# Designing a minibinder for a DUF2185 protein

The target is a DUF2185 domain-containing protein from Burkholderiaceae.

Target sequence: MRGWSFKDPMNTAVIANRKIIFEHAWISYVSHDSDDGAWQFHSNQPEPIAESDAVVVSLKKIVDLDSTVLYLSDLPMGWHAWRDFPDAPWQKAEMR

Starting binder sequence: SMTAEEALREAMRLFAEYLRSRGGDTEAGRRAKPLFERALRELGPSEFMEAIIKALGGEPIPDPDAVIEIPELQ

Predicted starting complex, target first:
Amino acid sequence: MRGWSFKDPMNTAVIANRKIIFEHAWISYVSHDSDDGAWQFHSNQPEPIAESDAVVVSLKKIVDLDSTVLYLSDLPMGWHAWRDFPDAPWQKAEMR
Amino acid sequence: SMTAEEALREAMRLFAEYLRSRGGDTEAGRRAKPLFERALRELGPSEFMEAIIKALGGEPIPDPDAVIEIPELQ
């Protein structure tokens, strides 16, 4: 039961795999991009996201779907996070 | 003249106006489509997605429940 811990406002545009939104796929990989601070949310099928799979949603919509994302609010720009199953703690690392 | 990245930026601006009108500003949507198509054509899929992410990151969405699909990618 956490409040909004992101510095980004709730209505911030983020990129997500459409399967998370439309097919109830769980979020397995998140990046906080170094160039512009954009957030990306991916489902863990071991395919790169295709352009046709990308949708734009609010950060609030992602958090509403999966509140464990709030634990990533301190993920620095240039870092990413992943987990092997829906209840696993997030593992974090700098992207290199 | 306008670069592919500039075309994409303008397309995203027009698309945001279209979304703020909840689809009522069909002229904004109509103007954005060829700019998206040009950007995809000239950049290719990987660079197009990179540019989309760069152009969109941190921009406000007026309707927090909206799901925005990029028409040229469907």

All structures and binding outcomes here are computed by a model, and none is measured.

## Trial 1

What does K54→R, in helix 3, do to the starting binder?

It ranks lower, so the starting design remains the incumbent, the best so far. K54 rests against target D36 and hydrogen-bonds to it through the binder's backbone. Arginine keeps the charge, but the model cannot place this variant reliably, leaving the cause unclear.

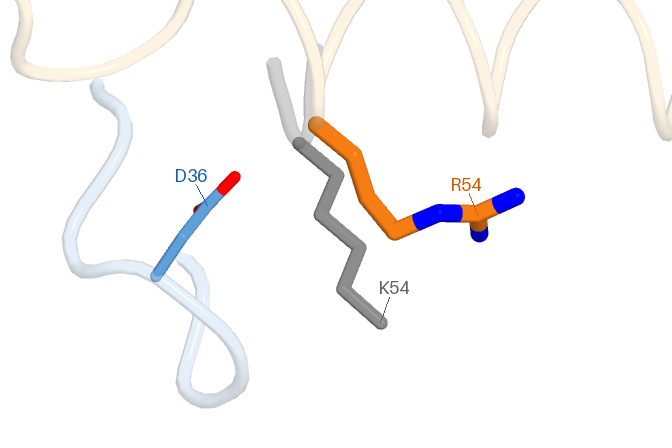
K54→R beside target D36, with the old side chain gray, the new one orange and the target's residues blue. The close-ups each come from a single predicted structure, whose polar contacts are dashed; the description keeps to bonds found in a majority of the models.

## Trial 2

How does V67→Y, in the binder's C-terminal loop, fare?

Computed binding goes down, and valine stays. V67 nestles among target I21, F22, V55, V57 and K61. Tyrosine may be too bulky for this largely hydrophobic pocket, though there is no dependable pose to confirm that.

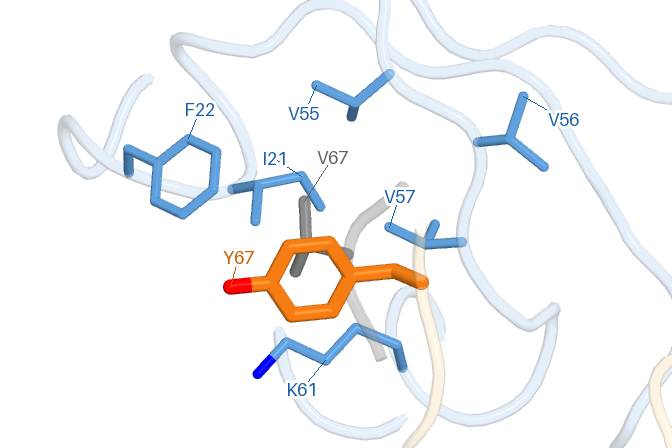
V67→Y with target I21, F22, V55, V56, V57 and K61.

## Trial 3

What follows from A16→V in helix 1?

The design ranks higher and becomes the incumbent. Neither residue touches the target consistently, and binder K54 loses its hydrogen bond to target D36, so the contacts do not explain the gain.

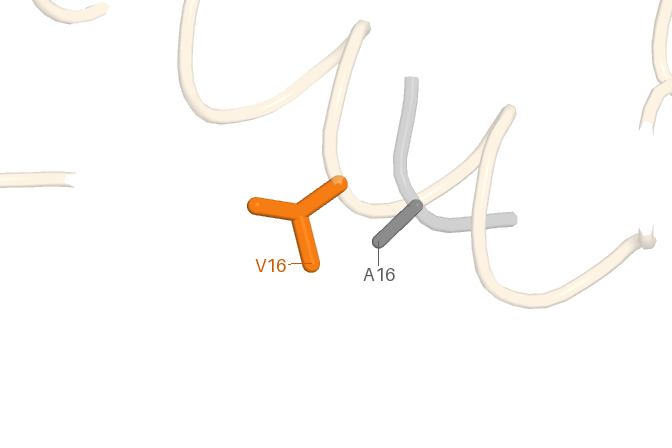
A16→V, with no target residue near enough to show.

## Trial 4

Do T26→S in helix 2 and V67→T change the prediction?

The ranking is about the same, and neither is kept. Position 26 stays off the interface. Threonine, shaped like valine but more polar, retains packing with target F22, V55 and V57 while giving up I21 and K61. A new hydrogen bond from binder D65's backbone to target K61 may compensate.

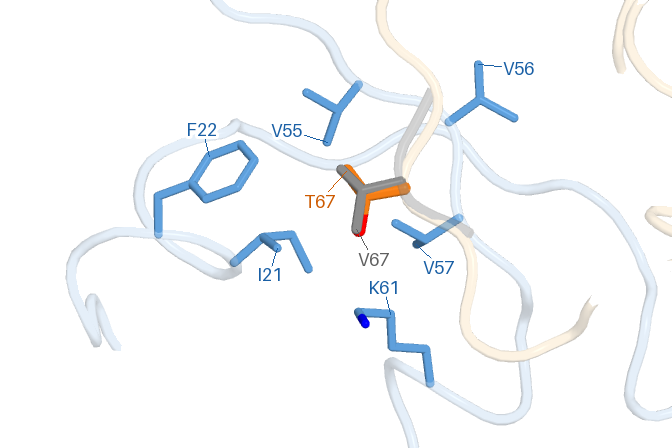
V67→T with target I21, F22, V55, V56, V57 and K61.

## Trial 5

What if T26→S comes with A28→L, also in helix 2?

The pair is predicted to improve binding, and both are carried forward. Neither position has a lasting target contact before or after. Elsewhere, binder I61 gains packing with target V56, while binder G58 loses a backbone hydrogen bond with target A13. The benefit may be indirect, and neither mutation can be credited alone.

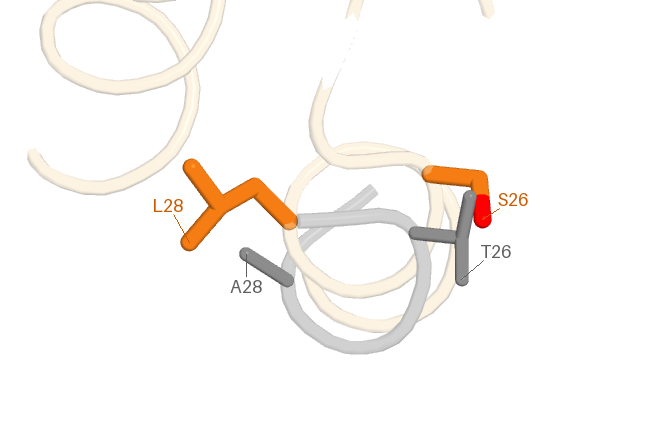
T26→S and A28→L, with no target residue near enough to show.

## Trial 6

How does G57→S, at the end of helix 3, combine with V67→T?

Computed binding falls sharply, and both are discarded. Where glycine only grazes target D36 and A38, serine presses against them and hydrogen-bonds to their backbone. T67 again gives up packing with target I21 and K61. Despite some gains elsewhere, binder L40 and F48 lose target E51, and binder I53 loses target Q40. Serine may unsettle the helices in this pose, but its effect is not isolated.

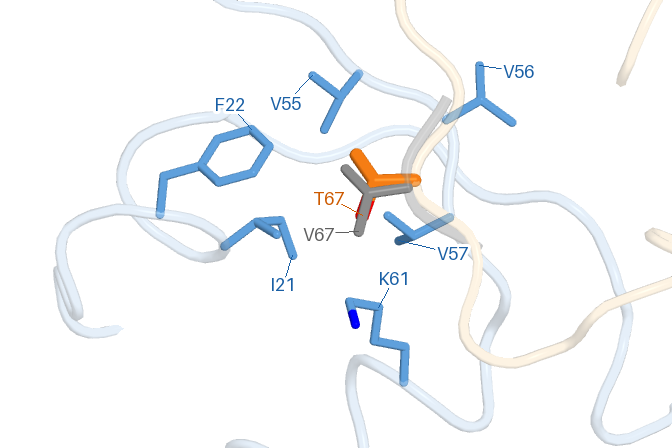
V67→T among target I21, F22, V55, V56, V57 and K61.

## Trial 7

What happens with R20→Q in helix 1, plus F48→Y and G57→S in helix 3?

This design ranks far higher, and all three enter the incumbent. R20 has no stable target contact, whereas Q20 lies against target I49 and hydrogen-bonds to its backbone. Y48 gives up the contact F48 makes with target E51, and S57 only brushes target D36.

The binder also changes pose. Helix 1 now sets M12 and V16 against target E51 and F15 against target I15, while binder L40 and M49 leave E51. Recruiting helix 1 plausibly explains the gain, though no single mutation can claim it.

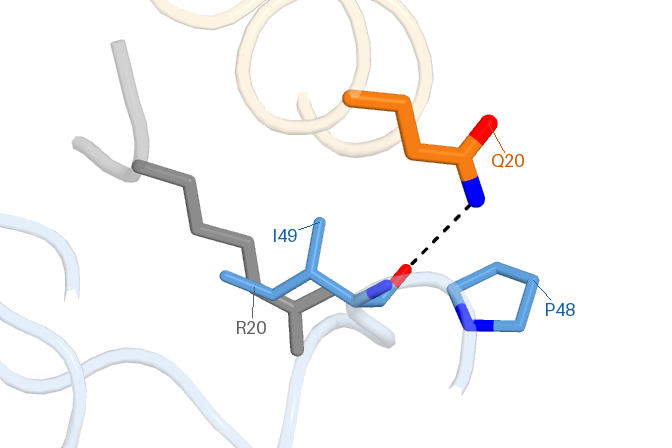
R20→Q near target P48 and I49, with the old binder overlaid on the new pose.

## Trial 8

What is the effect of S26→K with the loop mutation A66→E?

Computed binding holds roughly level, so the incumbent stands. S26 hydrogen-bonds to target S34 and D35, but lysine keeps only the bond to S34. Position 66 stays marginal. A new salt bridge between binder K33 and target D36 may offset contacts lost here and along the binder's tail.

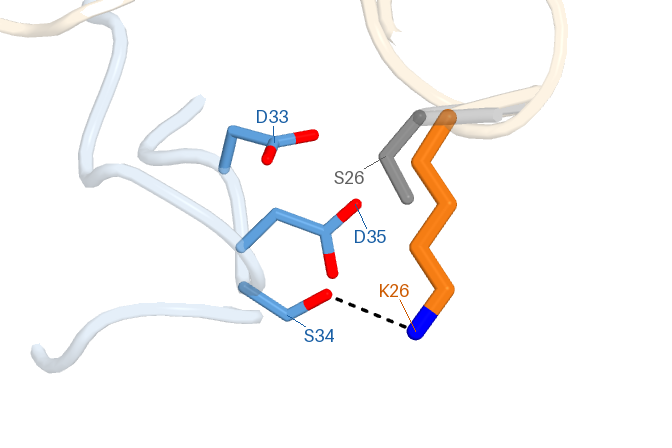
S26→K with target D33, S34 and D35.

## Trial 9

Where does a design with Q20→E, R22→K and V67→T rank?

It roughly ties with the incumbent and is set aside. E20 preserves the contacts with target I49. In the loop after helix 1, K22 lies against target Y29 and H42 as arginine does, while its backbone hydrogen bond moves from target S31 to Y29. T67 trades some packing for a hydrogen bond to target K61. Similar shapes seem to do similar jobs here.

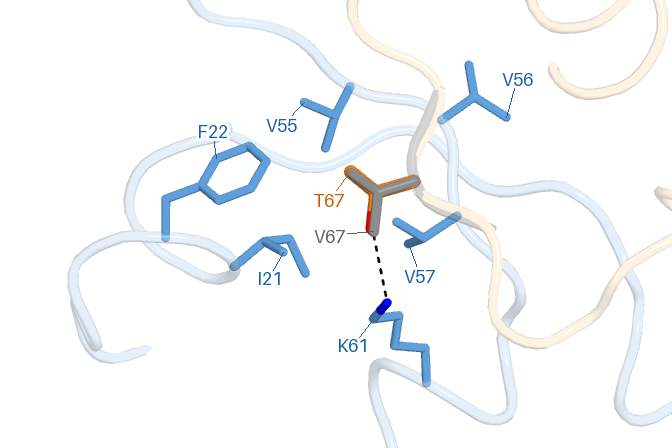
V67→T beside target I21, F22, V55, V56, V57 and K61.

## Trial 10

Does G24→S, in the loop after helix 1, matter?

Predicted binding is essentially unchanged, and glycine stays. Both residues merely skim target M95, so the added hydroxyl appears to find no useful partner.

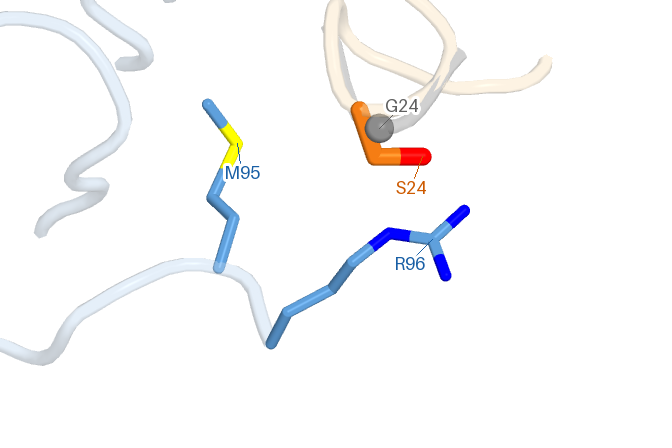
G24→S near target M95 and R96.

## Trial 11

What do the reversions V16→A and S57→G do?

By the model, the design is far less likely to bind, so V16 and S57 remain. Alanine loses valine's contact with target E51, while position 57 stays at the fringe. The pose shifts: binder M12 and F15 release target E51 and I15, and binder M49 and I53 take them up, as in the starting design. One or both of V16 and S57 probably support docking through helix 1.

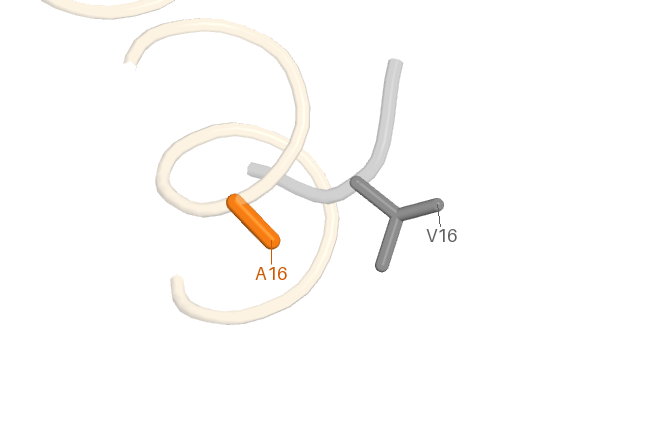
V16→A, with the old binder overlaid on the new pose and no target residue near enough to show.

## Trial 12

How does the model respond to S26→Y with G58→S, just past helix 3?

It ranks the pair far lower, and neither is adopted. Tyrosine loses serine's hydrogen bonds to target S34 and D35, and S58 loses glycine's faint contact with target T12 and D36. The binder moves, and its M12, F15 and V16 lose their partners. Either site may need a small residue, but this trial cannot separate them.

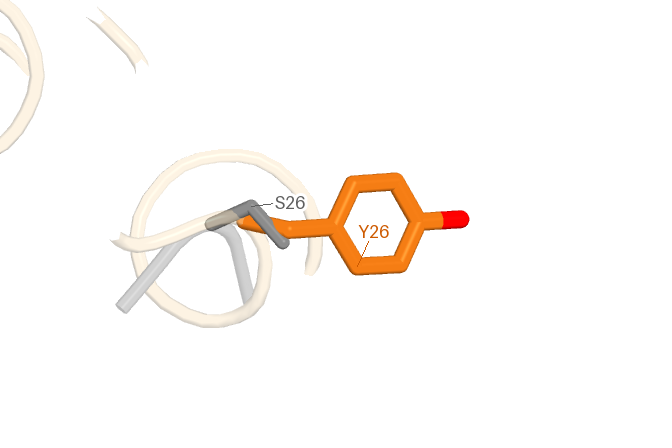
S26→Y, with the old binder overlaid on the new pose and no target residue near enough to show.

## Trial 13

What comes of L56→Y in helix 3, with E59→R and L73→K in the C-terminal loop?

Together they are predicted to impair binding greatly, and all are dropped. Y56 settles against target V56, whereas leucine only grazes target D36 and A38. R59 and K73 preserve backbone hydrogen bonds to target A13 and E51, respectively, and K73 adds packing. Yet the pose changes, and binder M12, F15 and V16 lose their contacts, which likely outweighs the local gains.

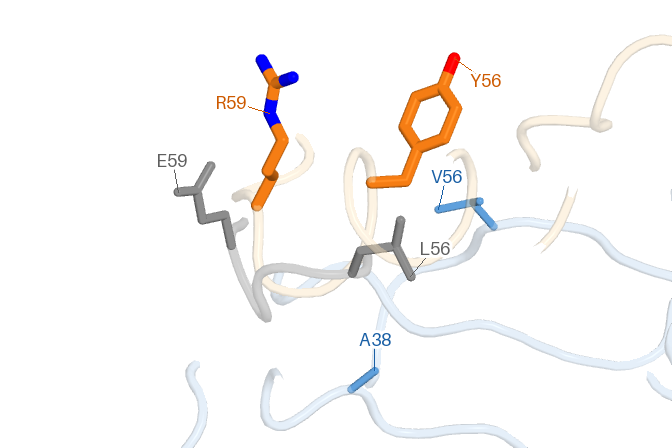
E59→R and L56→Y with target A38 and V56.

## Trial 14

How does G24→L compare with the incumbent?

It ranks about equally and is not retained. Leucine makes a fuller contact with target M95, and binder R22 gains a backbone hydrogen bond to target Y29. As serine is also neutral here, this site seems tolerant but offers little.

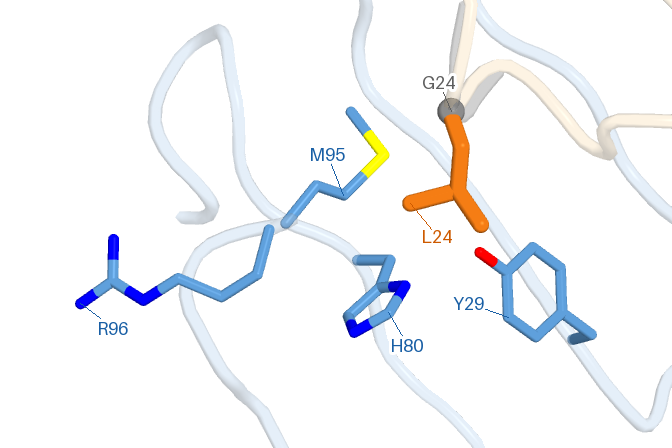
G24→L with target Y29, H80, M95 and R96.

## Trial 15

What do D25→K, just before helix 2, L56→I and L73→Y do together?

The design is about as likely to bind, by the model, and the incumbent stays. Position 25 has no persistent target contact with either charge, and I56, like leucine, only skims target D36 and A38. Y73 keeps the hydrogen bond to target E51, presumably because it uses the binder's backbone.

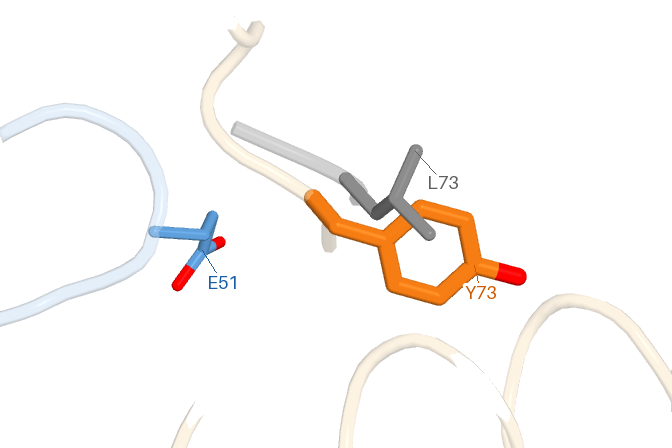
L73→Y beside target E51.

## Trial 16

How does R13→K in helix 1 fare alongside V67→T?

Computed binding scarcely moves, and neither is kept. Neither residue at position 13 engages the target. T67 loses packing with target I21 and K61, but it and binder D65 gain hydrogen bonds to K61, apparently an even exchange.

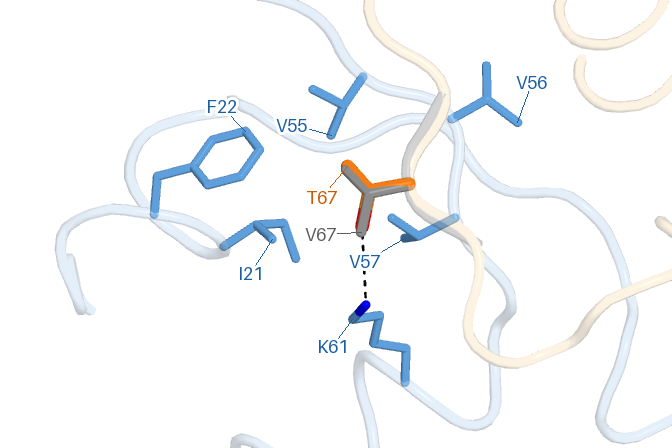
V67→T with target I21, F22, V55, V56, V57 and K61.

## Trial 17

What results from A51→L and A55→Y in helix 3?

The design ranks far lower, so both alanines stay. A51 sits against target V56, and A55 against target A13, V14, I15 and V56. Neither replacement holds a target contact, and the binder shifts, losing the packing of M12, F15 and V16. This close-fitting face probably lacks room for at least one of the larger side chains.

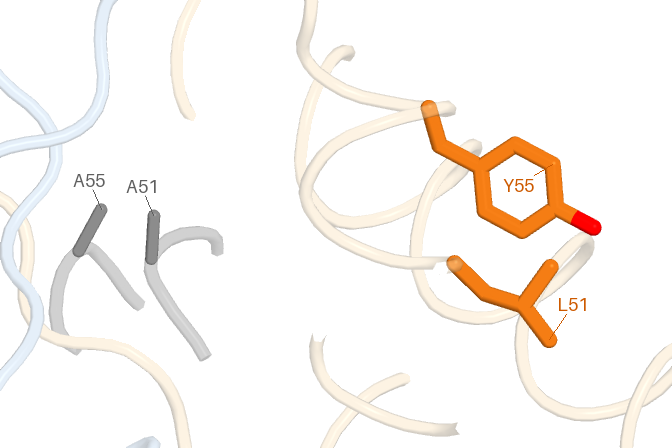
A55→Y and A51→L, with the old binder overlaid on the new pose and no target residue near enough to show.

## What this target wants from a binder

The best design comes from trial 7. It carries A16→V, R20→Q, T26→S, A28→L, F48→Y and G57→S, ranks far higher than the start, and has a confidently predicted interface.

Final sequence: SMTAEEALREAMRLFVEYLQSRGGDSELGRRAKPLFERALRELGPSEYMEAIIKALSGEPIPDPDAVIEIPELQ

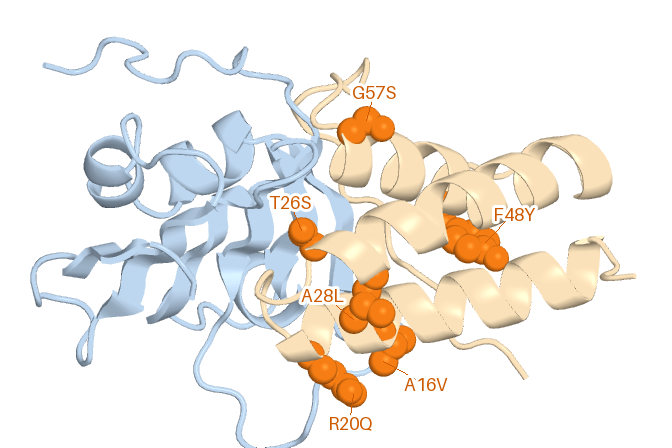
The final complex, with the target pale blue, the binder pale orange and side chains that differ from the start as orange spheres.

The predictions favor a hydrophobic face on binder helix 1, with F15 and L19 covering target I15, and M12 and V16 against target E51. Polar contacts surround it: binder Y18, Q20, S26 and R30 meet target D33, the I49 backbone, S34 and D35, respectively. A long side chain at binder position 22 lies on target Y29 and H42. On helix 3, they favor small residues at 51 and 55.

The favored C-terminal loop pairs the backbone of E59, I61 and I68 with target A13, N11 and V56, and its acidic E69 forms a salt bridge with target R18. Position 67 suits a compact branched residue, with threonine apparently tolerated in place of valine.

The predictions argue against tyrosine at 67, arginine at 54 in the starting design, and combinations that pull helix 1 away, including enlarging 51 and 55 together or reverting V16 and S57 together. Preserving the overall pose appears to matter more than adding contacts at its edge.